Substitutions in a minibinder against a fungal GRAM domain-containing protein

The target is a GRAM domain-containing protein from Pseudozyma flocculosa: MALNWVTLDEMSSRPLPLDDERFLHSVQNAALTLDFSGSAKASYKATGRAFVTSRRVVFLIHPMPPPPPPGAPPPTSLHSLSVPHDHFQNFRYIIPIFSAAYLEAEVFPVTGGGLPQRQTGEPETPKGKLKIWFNEGGGVAFRDAVERAKKEWEEVKAKQADEDALPMLNS

The starting design is a 72-residue helical minibinder: NPFYRILMRLLYRAKRRLPRNPRLSRIVRALIRQARRYGAGGPSDEQLEELYQSLRYVVREARRAARRRRRR

A model of the two together, with the target as the first chain:
């Protein structure tokens, strides 16, 4: 999982597809929180669209600001988040008494992804607590889509002997 | 990182050799820009895997376009 790494299809406000990636479900007007509580504490909040694909869960802020000029520092606030199904663990759907339903999960940052990193002397990489809030409903369908997508990904992994070489333009 | 070097070679090869399709050309240029965002540390292997999978999408779309031309 990396901060602000998602490539967009410029003609749509959607993530550029990965190879053989299917878009299964999306919700608008979702809220996101992402919190890290270890020695390198960090907290992120955003509103936008959440997507479930055959490969990952993606969140994009809405509206998406224009890309920074070449040489500008990368943004430090959350504009996009891409969480492969393997990095989206122990998820639960929570219906609180006094607030909107949300899906919560443990998520795992990658080295150099702009998120908290393992410090010298720490046993493991810090885990993030991700919450996606369904302020306008649609949380049950989103949860069900995540469950289906994770099962399908396990099947794809089991069949994975695919080594298609990139790109075979002159073969 | 050997994966980074391989991926950058493949991206620049795709930039040179893809059919003249404005959408696919813009996508390849966007992938190259994304791959170059990080400094000396470079992108992680997981970030590089996402770029690789996006490039495979582009190749698949180029192959589909070539097949449609043959069927005509």
């Amino acid at each position: 999982m990396a901060l602000n790494w998602v490539t967009l299809d410029e003609m749509s406000s959607r993530p550029l597809p990965l190879d053989d990636e299917r878009f299964l479900h999306s919700v608008q007007n979702a809220a996101l929180t992402l919190d890290f509580s270890g020695s390198a504490k960090a907290s992120y909040k955003a509103t936008g669209r959440a997507f479930v694909t055959s490969r990952r869960v993606v969140f994009l802020i809405h509206p998406m600001p224009p890309p920074p000029p070449p040489g500008a520092p990368p943004p430090t606030s959350l504009h996009s988040l891409s969480v492969p199904h393997d990095h989206f663990q122990n998820f639960r759907y929570i219906i609180p008494i006094f607030s909107a339903a949300y899906l919560e999960a443990e998520v795992f940052p990658v080295t150099g992804g702009g998120l908290p990193q393992r410090q010298t002397g720490e046993p493991e990489t810090p885990k993030g607590k991700l919450k996606i809030w369904f302020n306008e409903g649609g949380g049950v369908a989103f949860r069900d889509a995540v469950e289906r997508a994770k099962k399908e990904w396990e099947e794809v992994k089991a069949k994975q002997a695919d080594e298609d070489a990139l790109p075979m333009l002159n073969s | 990182n050997p994966f980074y070097r391989i991926l950058m070679r493949l991206l620049y090869r795709a930039k040179r050799r893809l059919p003249r399709n404005p959408r696919l050309s813009r996508i390849v240029r966007a992938l190259i820009r994304q791959a170059r965002r990080y400094g000396a540390g470079g992108p992680s292997d997981e970030q590089l895997e996402e770029l690789y999978q996006s490039l495979r999408y582009v190749v698949r779309e180029a192959r589909r376009a070539a097949r449609r031309r043959r069927r005509r």

The binder's second and third helices lie mainly against loops near the target's N-terminus. Binder Q34, Y38, P43, Q47 and L51 gather around target W5, while I27, Q53 and Y57 cover the target stretch from L16 to D19. Binder R23 pairs with target D9, R26 with target E10, and R56 and R60 with target D19. All structures here are models, and the binding effects estimated from them have not been tested at the bench. Each trial modifies the running best and is compared with it.

Trial 1. L31D puts an aspartate in the binder's second helix, where leucine packs against target T7. The substitution is predicted to destabilize the complex severely, and it is dropped. The variant has no reliable pose, so its contacts cannot be read. A short, charged side chain probably cannot replace the leucine's nonpolar packing, and aspartate is also a poor helix former.

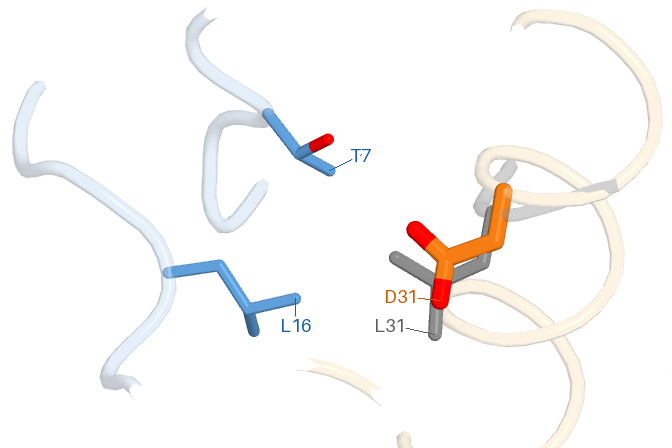
L31D overlaid on the earlier pose near target T7 and L16, with the old side chain in gray, the new one in orange and target residues in blue. Each close-up shows one of several predicted models, with close polar atoms joined by dashes; some don't hold up in repeat predictions, and the text doesn't count them.

Trial 2. Y52Q and Y57F both alter the third helix. Y52 has no steady target contact, whereas Y57 rests on target L16 and P17. The prediction is a large destabilization, and neither is kept. No dependable pose emerges. Losing the ring at 52 or the hydroxyl at 57 could be responsible, and the pair does not tell us which.

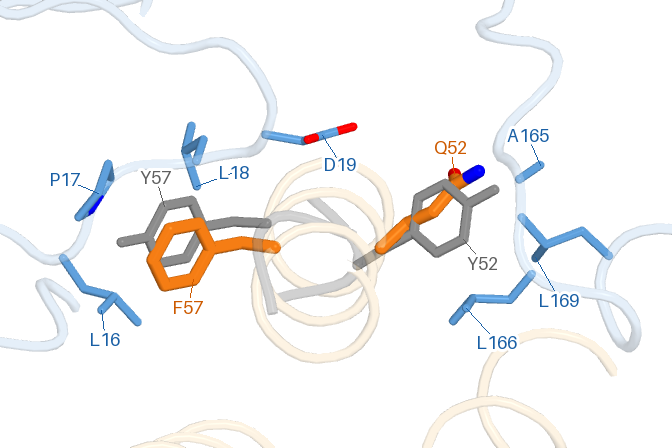
Y52Q and Y57F, with target L16 to D19, A165, L166 and L169.

Trial 3. A35Y enlarges a second-helix alanine that makes no consistent contact with the target. This is predicted to destabilize the complex, so the alanine stays. The variant's placement is uncertain, but a tyrosine may crowd the neighboring binder residues that hold target W5.

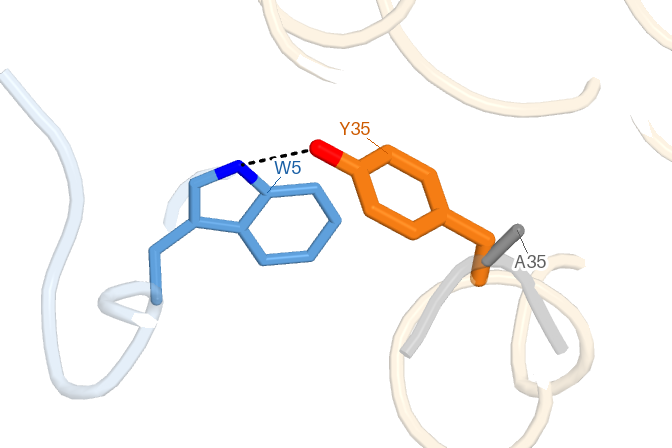
A35Y beside target W5.

Trial 4. Y52W comes with Q53I. Y52 has no steady target partner, while Q53 packs on target L18 and D19 and forms a backbone-to-backbone hydrogen bond with that aspartate. Together they are predicted to destabilize the complex greatly, and both are discarded. With no trustworthy pose, the cause is open: tryptophan may be too bulky, or the beta-branched isoleucine may sit badly in this helix.

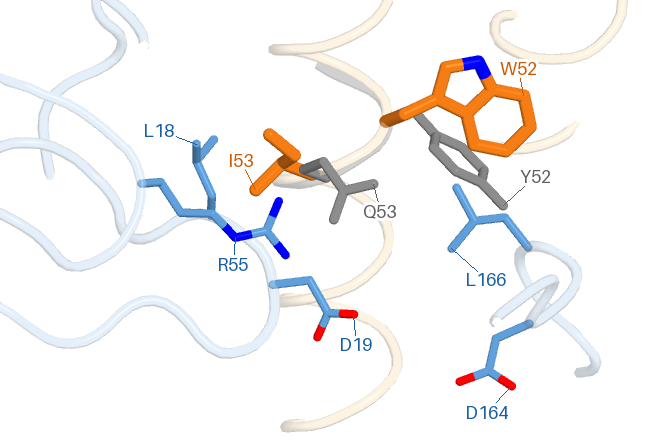
Y52W and Q53I overlaid on the earlier pose, with target L18, D19, R55, D164 and L166.

Trial 5. A14L adds bulk in the first helix, where the alanine has no regular target contact. Predicted stability is about the same, and the running best stands. The leucine finds no lasting partner either, which probably explains the lack of benefit. Elsewhere, binder P43 and L51 lose their packing on target W5.

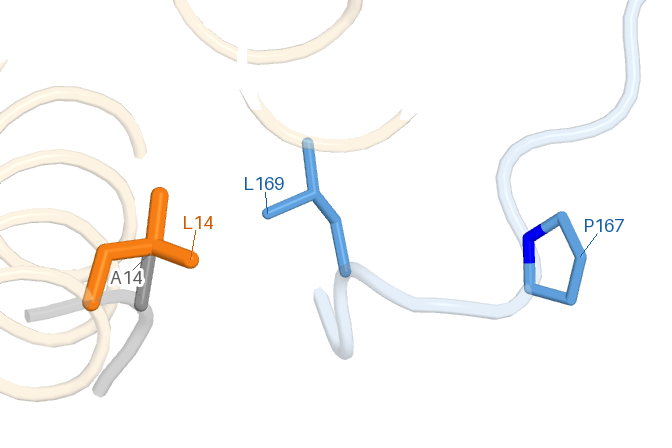
A14L with target P167 and L169.

Trial 6. A14I is combined with L31W, changing the noncontacting alanine and the leucine that lies on target T7. The pair is predicted to destabilize the complex and is set aside. The model cannot place this variant with confidence. Since position 14 accepted leucine, an oversized tryptophan at 31 is the likelier cause, although isoleucine at 14 is not tested alone.

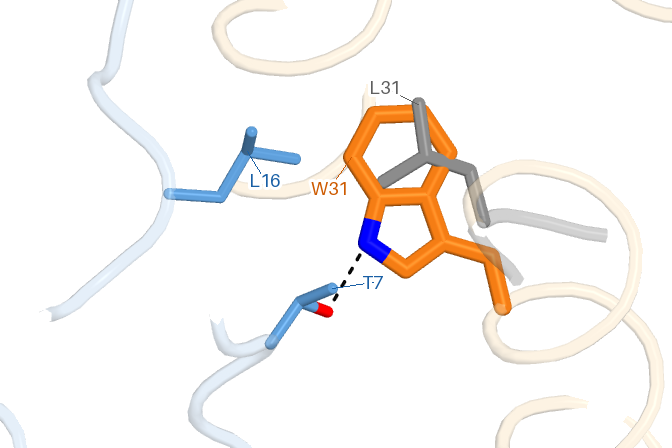
L31W near target T7 and L16.

Trial 7. R13Y changes a first-helix residue with no steady target contact, and Y38L changes a loop residue that packs on target W5. The complex is predicted to be about as stable as before, and neither is adopted. Y13 makes no steady contact, while L38 still lies against the tryptophan. Binder R37 gains packing on that ring as P43 loses it. Nonpolar bulk seems sufficient at 38, even without aromaticity.

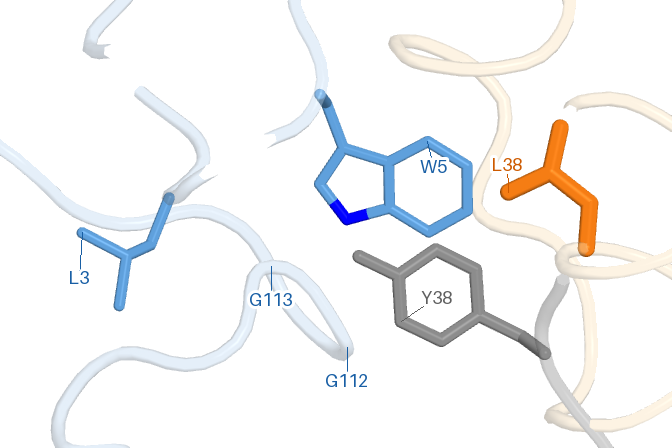
Y38L with target L3, W5, G112 and G113.

Trial 8. L51E and R60V alter two third-helix residues, a leucine packed on target W5 and an arginine salt-bridged to target D19. Destabilization is predicted, and the running best is unchanged. No convincing pose is found. Placing a charge against the tryptophan and removing the aspartate's partner are both plausible costs, and they cannot be separated here.

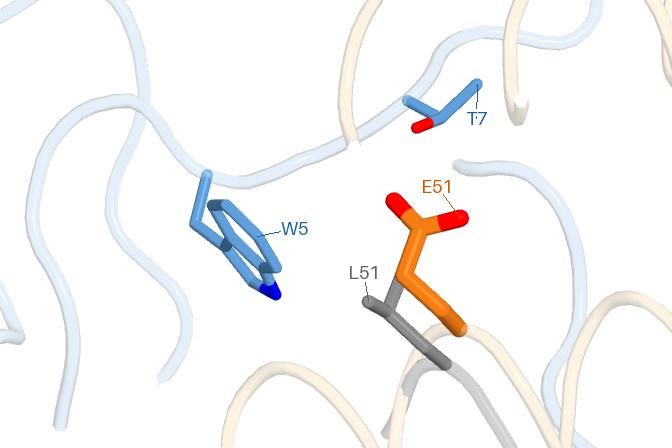
L51E with target W5 and T7.

Trial 9. E49Q neutralizes a third-helix residue without a steady target contact, and Q53L replaces the glutamine on target L18 and D19. These are predicted to stabilize the complex greatly, and the variant becomes the running best. L53 keeps the packing and the backbone hydrogen bond, and also reaches target R55. Q49 has no steady partner. Leucine plausibly suits target L18 better than glutamine does, and it fits a helix more readily than the isoleucine of trial 4. Still, removing a negative charge from a binder facing an acidic site may contribute too.

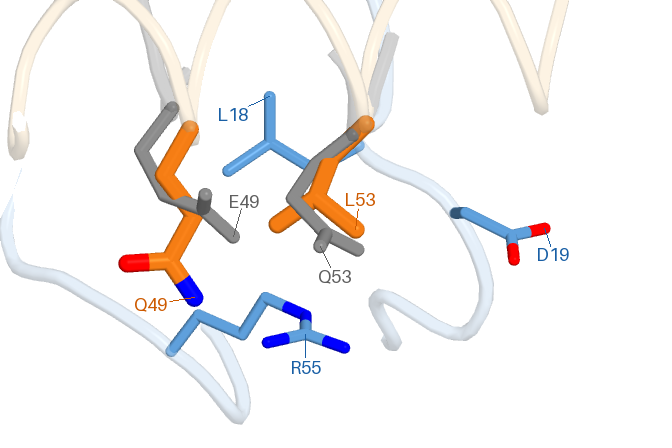
E49Q and Q53L, with target L18, D19 and R55.

Trial 10. F3R swaps a phenylalanine near the start of the first helix, which makes no sustained target contact, for arginine. This substitution is predicted to stabilize the complex and joins the running best. R3 packs on target L166 and L169, near the target's C-terminus. Binder Y52 now also packs on target L166 and P167, and L53 on target D164. The arginine's long hydrocarbon stem probably supplies the reach, and its charge may suit this acidic segment.

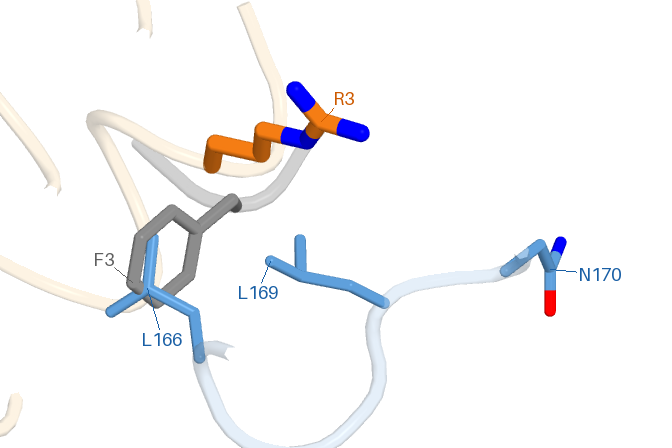
F3R with target L166, L169 and N170.

Trial 11. R3Q and R37E replace the arginine on target L166 and L169 and a second-helix arginine that hydrogen-bonds to the backbone of target N4. A large destabilization is predicted, so both arginines remain. Neither new residue holds a target contact, and binder Y52 loses target P167. Binder Q34 and Q47 find new hydrogen bonds, to target T7 and G112 respectively, but give up other contacts. The shorter side chain at 3 and the overall loss of positive charge are both reasonable suspects.

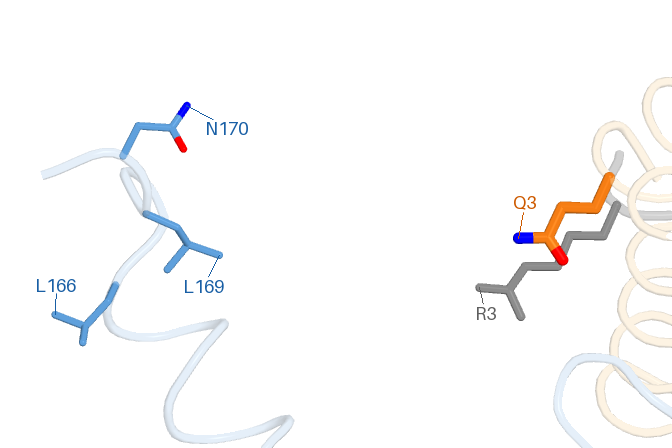
R3Q with target L166, L169 and N170.

Trial 12. R26S shortens the arginine paired with target E10, and E46A trims a third-helix glutamate that packs on target V110. Predicted stability hardly moves, and the variant is not taken forward. S26 only grazes the target glutamate, while A46 still meets the valine. Binder Y38 gains a hydrogen bond to target W5, and S44 gains one to the backbone of target T111. The salt bridge appears dispensable, or these gains offset its loss.

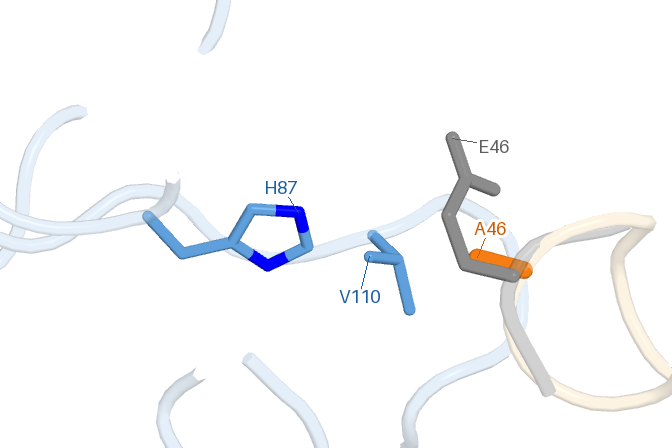
E46A with target H87 and V110.

Trial 13. A40R changes a loop residue with no steady target contact, and S54N changes a third-helix serine that just brushes target L16, P17 and L18. The pair is predicted to stabilize the complex, and both enter the running best. N54 hydrogen-bonds to the backbone of target L16 and P17 and packs on the leucine, while binder Y57 gains contact with target D19. Asparagine seems to reach backbone groups that serine cannot. R40 has no steady partner, but its charge could help, so the credit is not isolated.

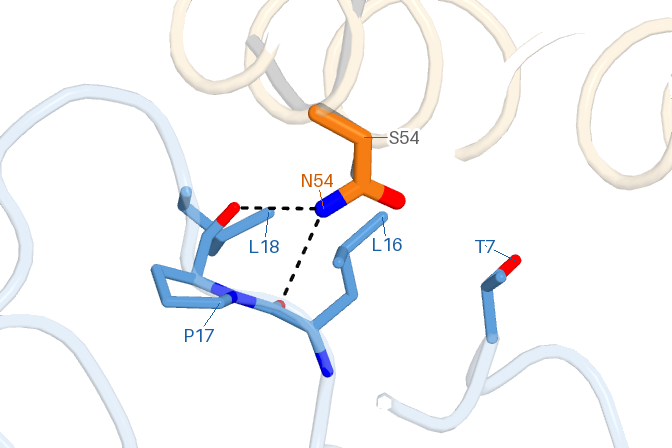
S54N with target T7, L16, P17 and L18.

Trial 14. I27Q makes a second-helix residue on target L16 polar, and E46A removes a glutamate that now hydrogen-bonds to target H87 as well as packing on target V110. The combination is predicted to destabilize the complex and is dropped. The binder adopts a different pose, with Q27 on target I95 and A46 without a steady contact. Because E46A was tolerated in trial 12, the loss of nonpolar packing at 27 is the more likely cause.

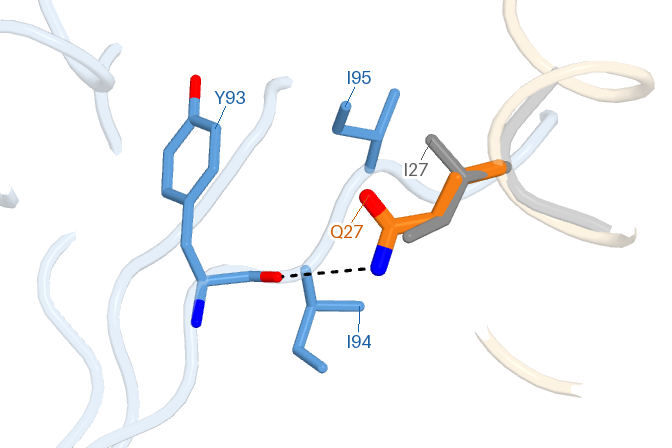
I27Q with target Y93, I94 and I95, with the earlier binder overlaid on the variant's pose.

Trial 15. R37L replaces an arginine that now only skims target N4, and E46A again removes the glutamate at target H87 and V110. Little change in stability is predicted, and the running best holds. L37 lightly touches target A72 and P74, and A46 packs on target W5. Binder R23 gains target M11, while binder L10 loses target P167. Neither original side chain looks essential in this background.

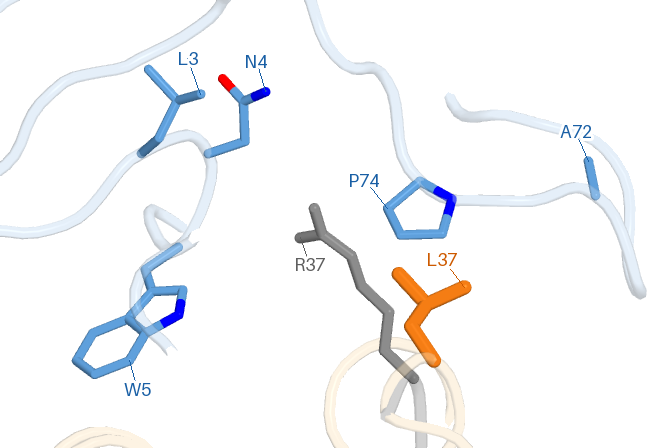
R37L with target L3, N4, W5, A72 and P74.

Trial 16. I27M and E46F change the isoleucine on target L16 and the glutamate at target H87 and V110. The complex is predicted to remain about equally stable, and neither is kept. M27 preserves the packing on the leucine, consistent with a nonpolar preference there. F46 spreads over target A2, P84, H87 and V110. Binder L31 gains target L16 and S44 gains target G112, while P43 loses target W5. The contacts do not explain why this broader coverage brings no predicted benefit.

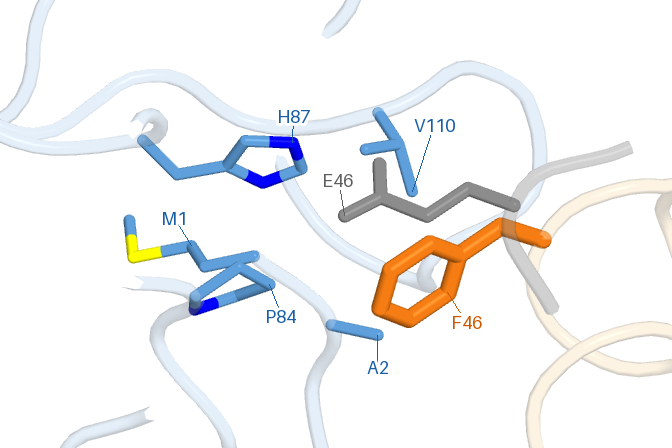
E46F with target M1, A2, P84, H87 and V110.

The overall best is the design from trial 13, carrying F3R, A40R, E49Q, Q53L and S54N: NPRYRILMRLLYRAKRRLPRNPRLSRIVRALIRQARRYGRGGPSDEQLQELYLNLRYVVREARRAARRRRRR

Its complex is predicted to be far more stable than the starting one, and the interface is modeled with confidence.

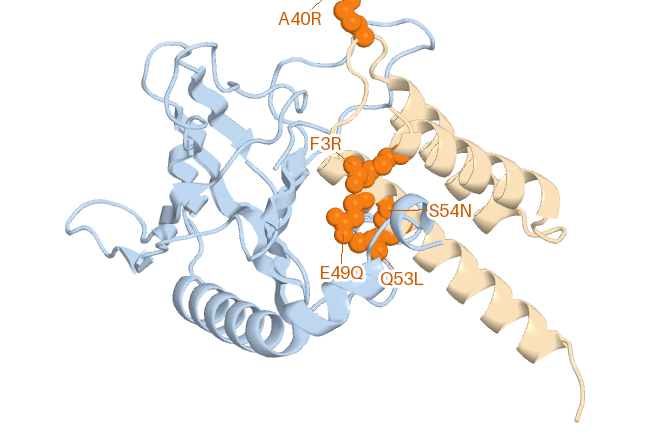
The whole final complex, with the target in pale blue, the binder in pale orange and side chains that differ from the start as orange spheres.

The predictions favor a binder that covers three parts of this target. Around target W5 and T7, they favor nonpolar packing from binder L31, L51 and a tyrosine or leucine at 38, with Q34 and Q47 supplying hydrogen bonds. Along target L16 to D19, they favor isoleucine or methionine at 27, leucine at 53, asparagine at 54 to reach the backbone, and tyrosine at 57, with R56 and R60 pairing with the aspartate. At the target's C-terminal segment, they favor a long arginine at 3, accompanied by packing from binder I6, L10 and Y52. Binder positions 26, 37 and 46 appear more forgiving.

The predictions argue against aspartate at 31 and tyrosine at 35. Less certainly, because these changes came in pairs, they disfavor tryptophan at 31, glutamine at 27, glutamate at 51, replacing Y52, and stripping positive charge from a binder that faces so many acidic residues.